# Side chain by side chain: a nanobody against a minor tail protein

The target is a minor tail protein: MAGAADAFKIAAVEAIGALGGLISLHSGDPGTTGANEISGGSYSRLTTTWGSGAIVSGGPNNGKARIVGSTLQFNVPGGTSISYYSVRASNGTFLYARPLTPGVTLNADGVVDVTPEHVYDLETS

The starting nanobody, numbered sequentially along its chain: QLQLVESGGGLVQAGGSMRLSCAASRNIANALVGWHRQAPGKQRELVAKIILTVTFYADSVKGRFTISRDNTKNTVYLQMNSLKVEDTAVYYCAADDFEGRRKYWGQGTQVTVSS

The two are predicted to dock like this:
């Protein structure tokens, strides 16, 4: 049962999700501008559908609020390394990036599954 | 680099009202912004916070204080009504960036509530 502090965290992470769900893949750190986006083949950005926010039970994020997007299946050209994804507004504007751990390197054209997430981590304000 | 400047503090009678402002040197539309206060000899405590449209209030101020923002002015406000002597403190504005990587504090503004 979520208390008032949990309700704030859930509402916060849901408001962040509402900013956008367009996902791009990157071969290096996107920085603050969305640098290093992969290209080629049938690759295109895909849009996730964010679920409801919830409090995490267990693990390093125990007690934090998290929102999880629907899993996306990206077509990725062979010879491509992927180490990050970015979340963007529907118009393409970069919002933030997340590392993929571990990263993925494809020897041949293939599909990479990405399940985007955001964890509310602003506990000291 | 983000600078925060609080203003609007001063002396007020119990039962009165006062509005504090926190002006930011750059866009804070996506930042978590909070007001904290510290009375003499006490620990600093959260009063209210806002991220996007979502707000939170400490129980001691709920119903009396309202946090709001004007993103065209890069400013967050704390409207304080029905003030009590117990609200006397230095009030600080704090902001965290969207990713929570860095926290910025203002210098504080004194609020003194006389009986």
């Amino acid at each position: 049962m979520a208390g008032a502090a949990d309700a704030f965290k859930i509402a916060a992470v849901e408001a962040i999700g509402a900013l956008g769900g367009l996902i791009s893949l990157h071969s290096g750190d996107p920085g603050t501008t969305g640098a290093n986006e992969i290209s080629g083949g049938s690759y295109s950005r895909l849009t996730t559908t964010w679920g409801s926010g919830a409090i995490v039970s267990g693990g390093p994020n125990n007690g934090k609020a998290r929102i999880v997007g629907s899993t996306l299946q990206f077509n990725v050209p062979g010879g491509t390394s992927i180490s990050y994804y970015s979340v963007r507004a529907s118009n393409g504007t970069f919002l933030y990036a997340r590392p993929l751990t571990p990263g993925v390197t494809l020897n041949a054209d293939g599909v990479v599954d990405v399940t985007p997430e955001h964890v509310y981590d602003l506990e000291t304000s | 680099q983000l600078q925060l400047v609080e203003s609007g503090g001063g002396l007020v009678q119990a039962g009165g009202s006062m509005r504090l402002s926190c002006a930011a040197s750059r866009n804070i539309a996506n930042a978590l912004v909070g007001w904290h206060r510290q009375a003499p000899g006490k620990q600093r405590e959260l009063v209210a916070k806002i991220i996007l449209t979502v707000t939170f209030y400490a129980d001691s101020v709920k119903g009396r204080f309202t946090i709001s923002r004007d993103n065209t002015k890069n400013t967050v406000y704390l409207q304080m009504n029905s003030l009590k002597v117990e609200d006397t403190a230095v009030y600080y504005c704090a902001a965290d960036d969207f990713e929570g990587r860095r926290k910025y504090w203002g210098q504080g503004t004194q609020v003194t509530v006389s009986s």

Every structure here is a computer model, and every effect on binding is predicted from those models rather than measured.

## The CDR3 and CDR1 loops

Q: Round 1 puts F98Y into the starting binder. Is that good or bad for binding?

A: Bad, by prediction. F98 in CDR3 rests against the target's I16 and Y96, while the tyrosine variant cannot be placed reliably. The added hydroxyl may suit this greasy patch poorly. The starting sequence remains the working design.

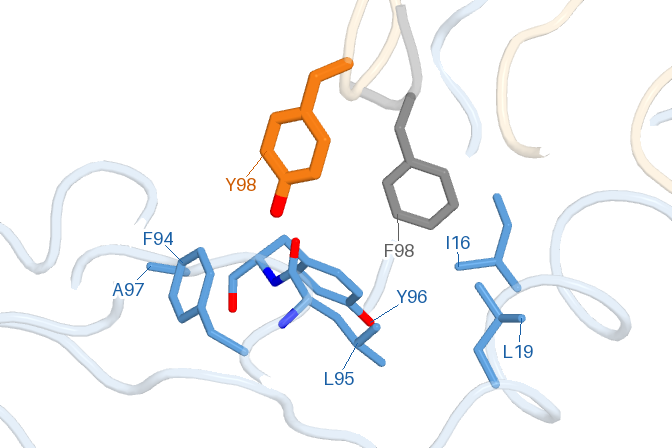
F98Y overlaid on the earlier pose near target I16 and Y96, with the old side chain gray, the new one orange and target residues blue. Dashes in these pictures mark polar contacts in a single prediction; the text goes by what most predictions agree on, which may be fewer bonds.

Q: How does K103Q alter the way the binder recognises the target?

A: Predicted recognition worsens. K103 in CDR3 hydrogen-bonds to the backbone of target T124 and touches S125, at the end of that chain. Glutamine is shorter and uncharged, and no convincing complex emerges, so lysine stays.

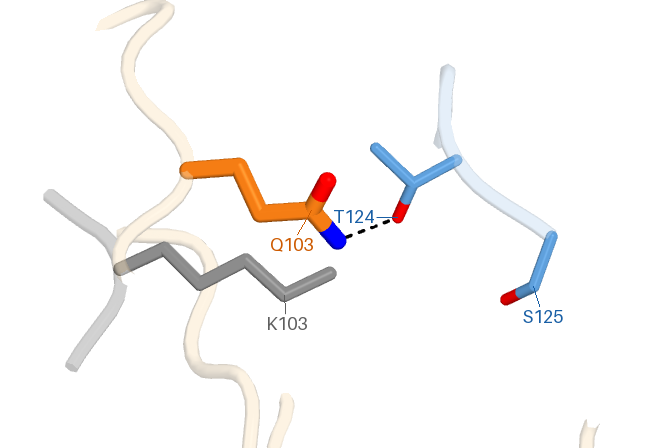
K103Q beside target T124 and S125.

Q: Gain, loss or no change from L32N?

A: A predicted loss. L32 in CDR1 nestles against target F8 and L122, whereas asparagine leaves the binder's placement uncertain. A polar amide is probably a poor partner for these hydrophobic side chains. Leucine is kept.

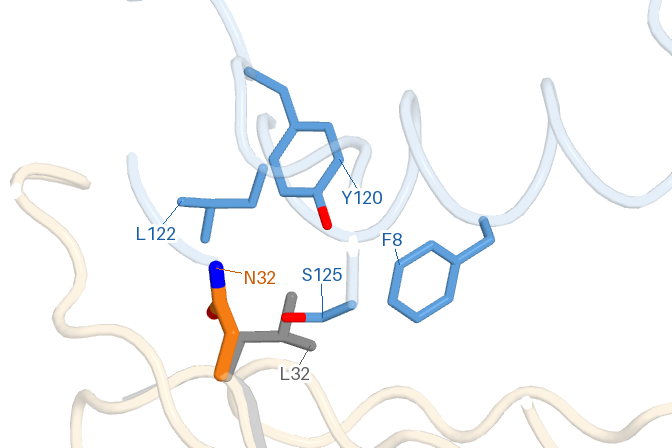
L32N overlaid on the earlier pose, near target F8, Y120 and L122.

## CDR2 and the target's first helix

Q: Is F56M good or bad for binding?

A: Neither, in the model, and F56 stays. Its ring lies against target A4 and F8, and methionine covers both plus A5, so a flexible hydrophobic chain seems an adequate substitute. Elsewhere, binder K103 loses its hydrogen bond to the target backbone.

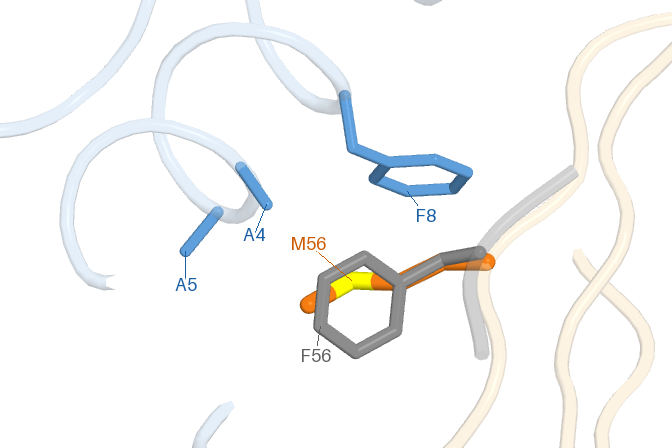
F56M with target A4, A5 and F8.

Q: What does T55P do to recognition of the target?

A: Predicted recognition worsens, so threonine remains. T55 only grazes target F8, yet the proline variant has no dependable pose. Direct contacts don't explain this, though proline may distort the backbone between binder V54 and F56, which both touch the helix.

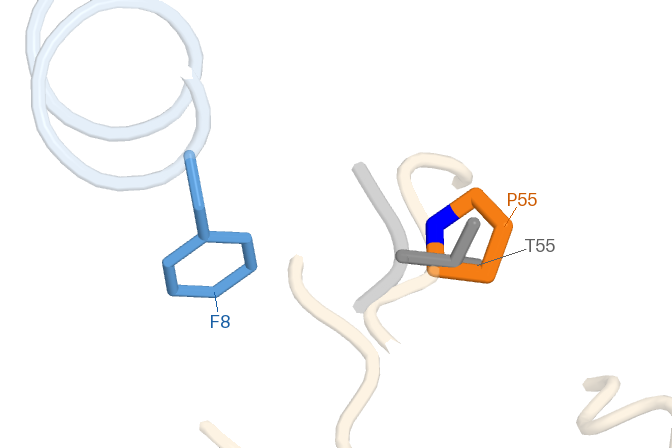
T55P overlaid on the earlier pose, near target F8.

## CDR3, the hydrophobic patch and the target's C-terminus

Q: Does F98V bring a gain, a loss or no change?

A: A computed loss, and it is dropped. Phenylalanine reaches target I16 and Y96, but with valine the model finds no clear arrangement. This short, beta-branched side chain may be unable to span the gap.

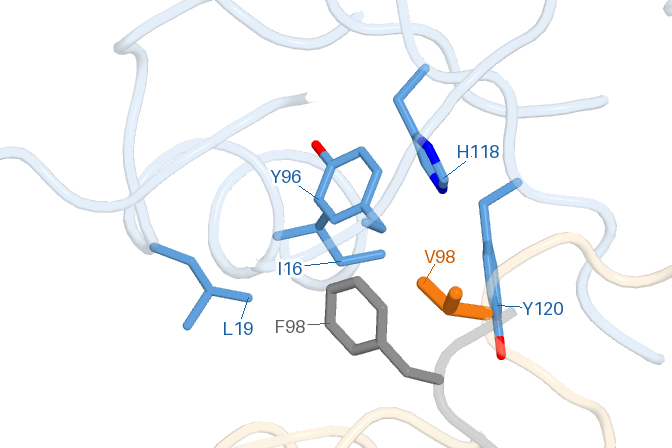
F98V among target I16, L19, Y96 and Y120.

Q: Good or bad for binding: K103L?

A: Bad, the prediction says, so lysine stays. Leucine's side chain cannot donate the hydrogen bond that lysine offers the backbone of target T124, and the complex becomes uncertain. Hydrocarbon bulk alone appears insufficient here.

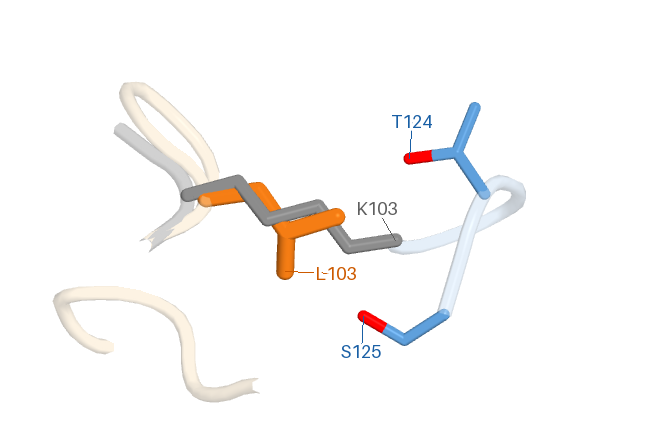
K103L overlaid on the earlier pose, beside target T124 and S125.

Q: How does K103D change the binder's recognition of the target?

A: It is predicted to worsen, and the mutation is discarded. Lysine's contacts with target T124 and S125 give way to an unresolved pose. Aspartate is short and negative, so the nearby target E123 and terminal carboxylate could repel it.

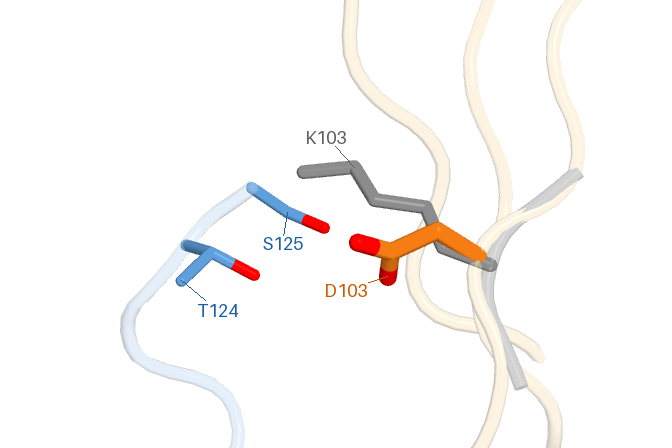
K103D overlaid on the earlier pose, beside target T124 and S125.

Q: Gain, loss or no change from F98W?

A: A predicted gain, and W98 enters the working design. Tryptophan keeps the contacts with target I16 and Y96 and extends to L19 and Y120. Covering more of the hydrophobic patch plausibly helps, even though binder K103 loses its hydrogen bond to target T124.

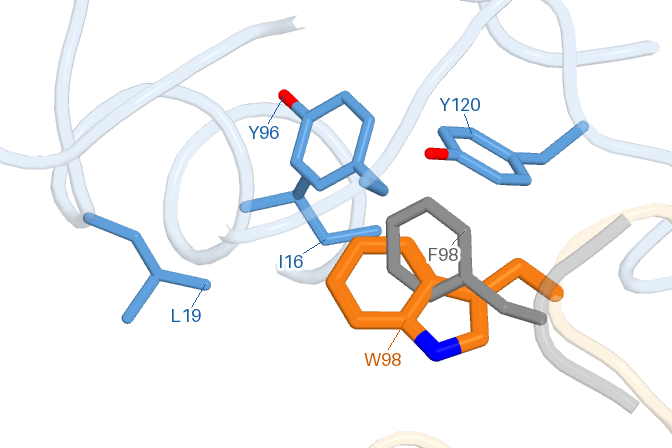
F98W with target I16, L19, Y96 and Y120, the old binder overlaid on the new pose.

## Around the target's F8

Q: Is K49R good or bad for binding?

A: Very bad, by prediction, so K49 is retained. This CDR2 lysine leans on target F8, and the arginine variant cannot be positioned with confidence. The charge is unchanged, which suggests that the broader guanidinium group fits poorly.

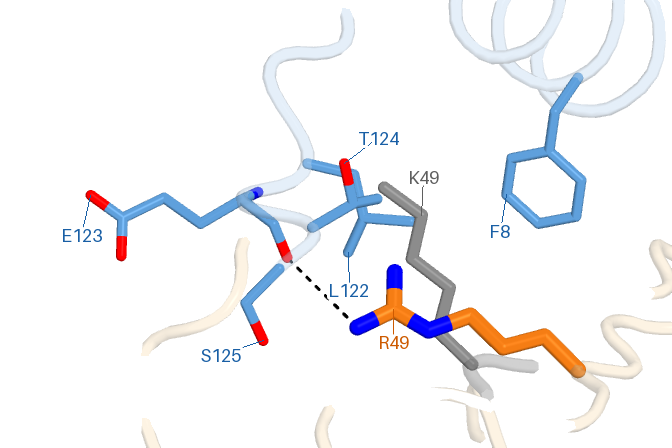
K49R near target F8, L122, E123 and T124.

## Along CDR3

Q: How does E99W affect recognition of the target?

A: Predicted recognition is about the same, so the working design keeps E99. The glutamate forms a salt bridge with the target's R98, while tryptophan instead lies against target T32, F94, L95 and Y96. The added packing may roughly repay the lost charge pair.

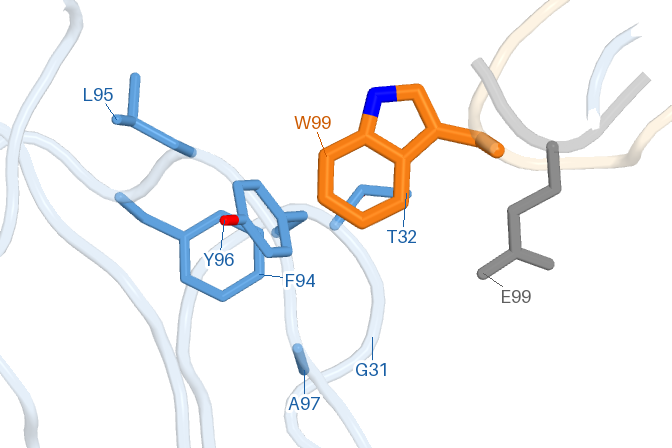
E99W with target T32, F94, L95 and Y96, the old binder overlaid on the new pose.

Q: Is D96V a gain, a loss or no change?

A: A large predicted gain, and V96 joins W98 in the working design. D96 has no consistent partner on the target, whereas valine meets target T124. Binder L32 and framework residue H36 now touch that threonine too, with H36 adding a hydrogen bond. Removing a negative charge probably lets the target's acidic C-terminus settle against the binder.

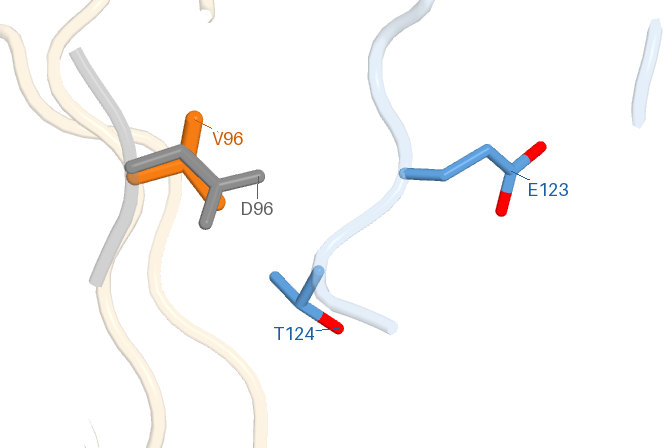
D96V beside target E123 and T124.

Q: Good or bad for binding: W98L?

A: Good, in the model, and L98 is carried forward. In the working design, tryptophan touches target I16, L19 and Y96. Leucine gives up L19, but binder I51 gains contact with target I16. With V96 present, a smaller hydrophobe that still reaches the patch may let CDR2 sit closer.

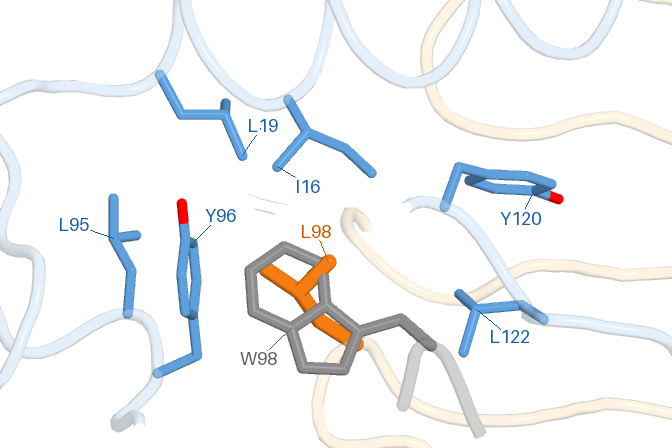
W98L among target I16, L19, Y96 and Y120.

## The CDR2 face

Q: How does F56Y alter the way the binder recognises the target?

A: Modelled recognition is essentially unchanged, and F56 stays. Either ring lies against target A4, A5 and F8, so the hydroxyl seems to be tolerated without contributing much.

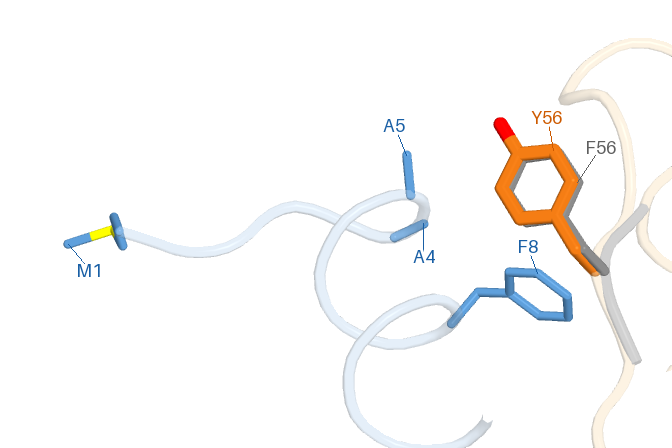
F56Y with target M1, A4, A5 and F8.

Q: Gain, loss or no change from K49S?

A: A large predicted loss, so lysine remains. Where lysine presses against target F8, serine only brushes F8 and L122. Binder L32 shifts from target L122 and T124 to Y120, binder L46 picks up L122 and T124, and binder H36 loses its hydrogen bond to T124. Lysine's long, slender chain may help keep this region in register.

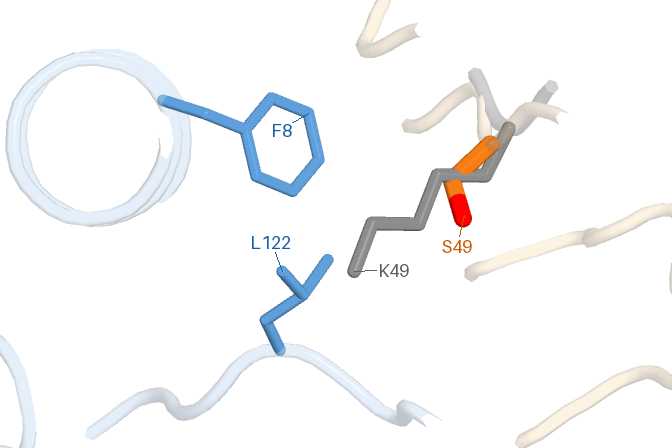
K49S near target F8 and L122.

## CDR3 and the target's S125

Q: This round puts K103Q into the design carrying V96 and L98. Is it good or bad for binding?

A: Very bad, by prediction, and it is not kept. K103 now hydrogen-bonds to the backbone of target S125, and glutamine again yields no trustworthy complex. An amide can also donate hydrogen bonds, so lysine's charge or reach is probably what matters.

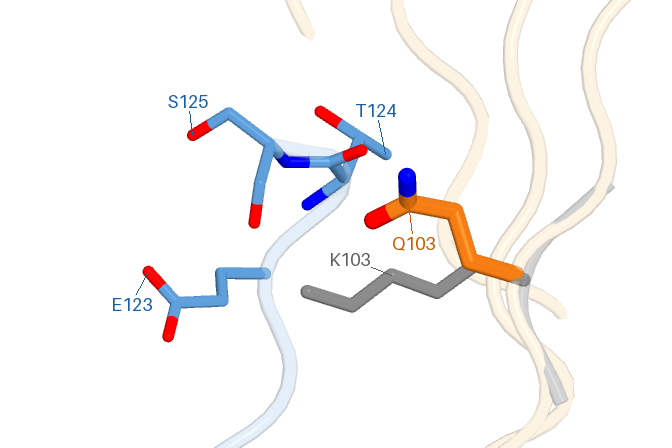
K103Q overlaid on the earlier pose, near target E123, T124 and S125.

Q: What does K103S do to recognition of the target?

A: Predicted recognition worsens sharply, and lysine stays. Serine is neutral and probably too short to replace the bond to the backbone of target S125, and the binder's placement becomes uncertain.

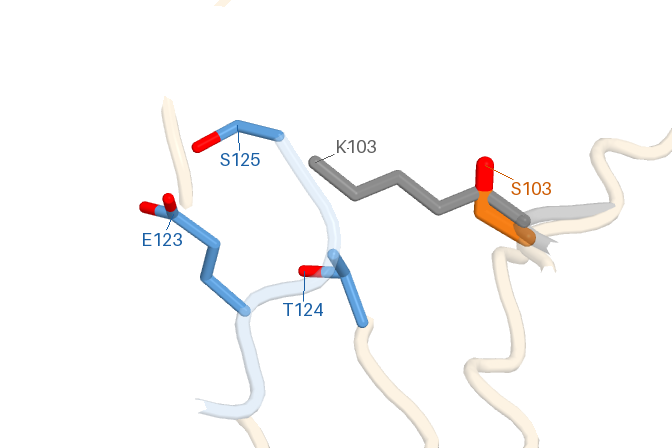
K103S overlaid on the earlier pose, near target E123, T124 and S125.

## The whole interface

The best-ranked variant carries D96V and F98L relative to the start, and is predicted to bind far better: QLQLVESGGGLVQAGGSMRLSCAASRNIANALVGWHRQAPGKQRELVAKIILTVTFYADSVKGRFTISRDNTKNTVYLQMNSLKVEDTAVYYCAAVDLEGRRKYWGQGTQVTVSS

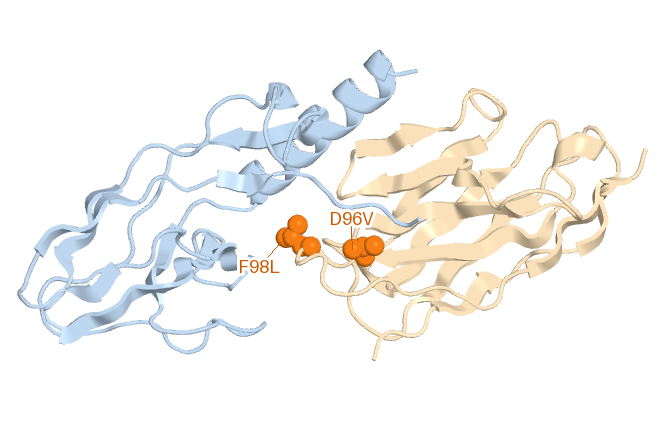
The whole final complex, with the target pale blue, the binder pale orange and side chains that differ from the start as orange spheres.

The predictions favor a largely hydrophobic face against the target's first helix. Binder I51, L52, V54 and F56 supply it, although of these only position 56 is varied, and it accepts methionine or tyrosine about equally well. Against target I16 and Y96, binder position 98 seems to need a hydrophobic side chain with enough reach. Tryptophan outranks phenylalanine, and leucine outranks tryptophan with V96 present, while valine and tyrosine fall below phenylalanine.

At the target's C-terminus, the models favor nonpolar side chains at binder positions 32 and 96, here leucine and valine, alongside a hydrogen bond from binder H36 to target T124. They also prefer lysine to every alternative tried at binder position 49, against target F8, and at 103, beside target S125.

The choices to avoid, by these predictions, are aspartate at binder position 96, asparagine at 32, proline at 55, and replacing either lysine, even with a mutation as mild-looking as K49R.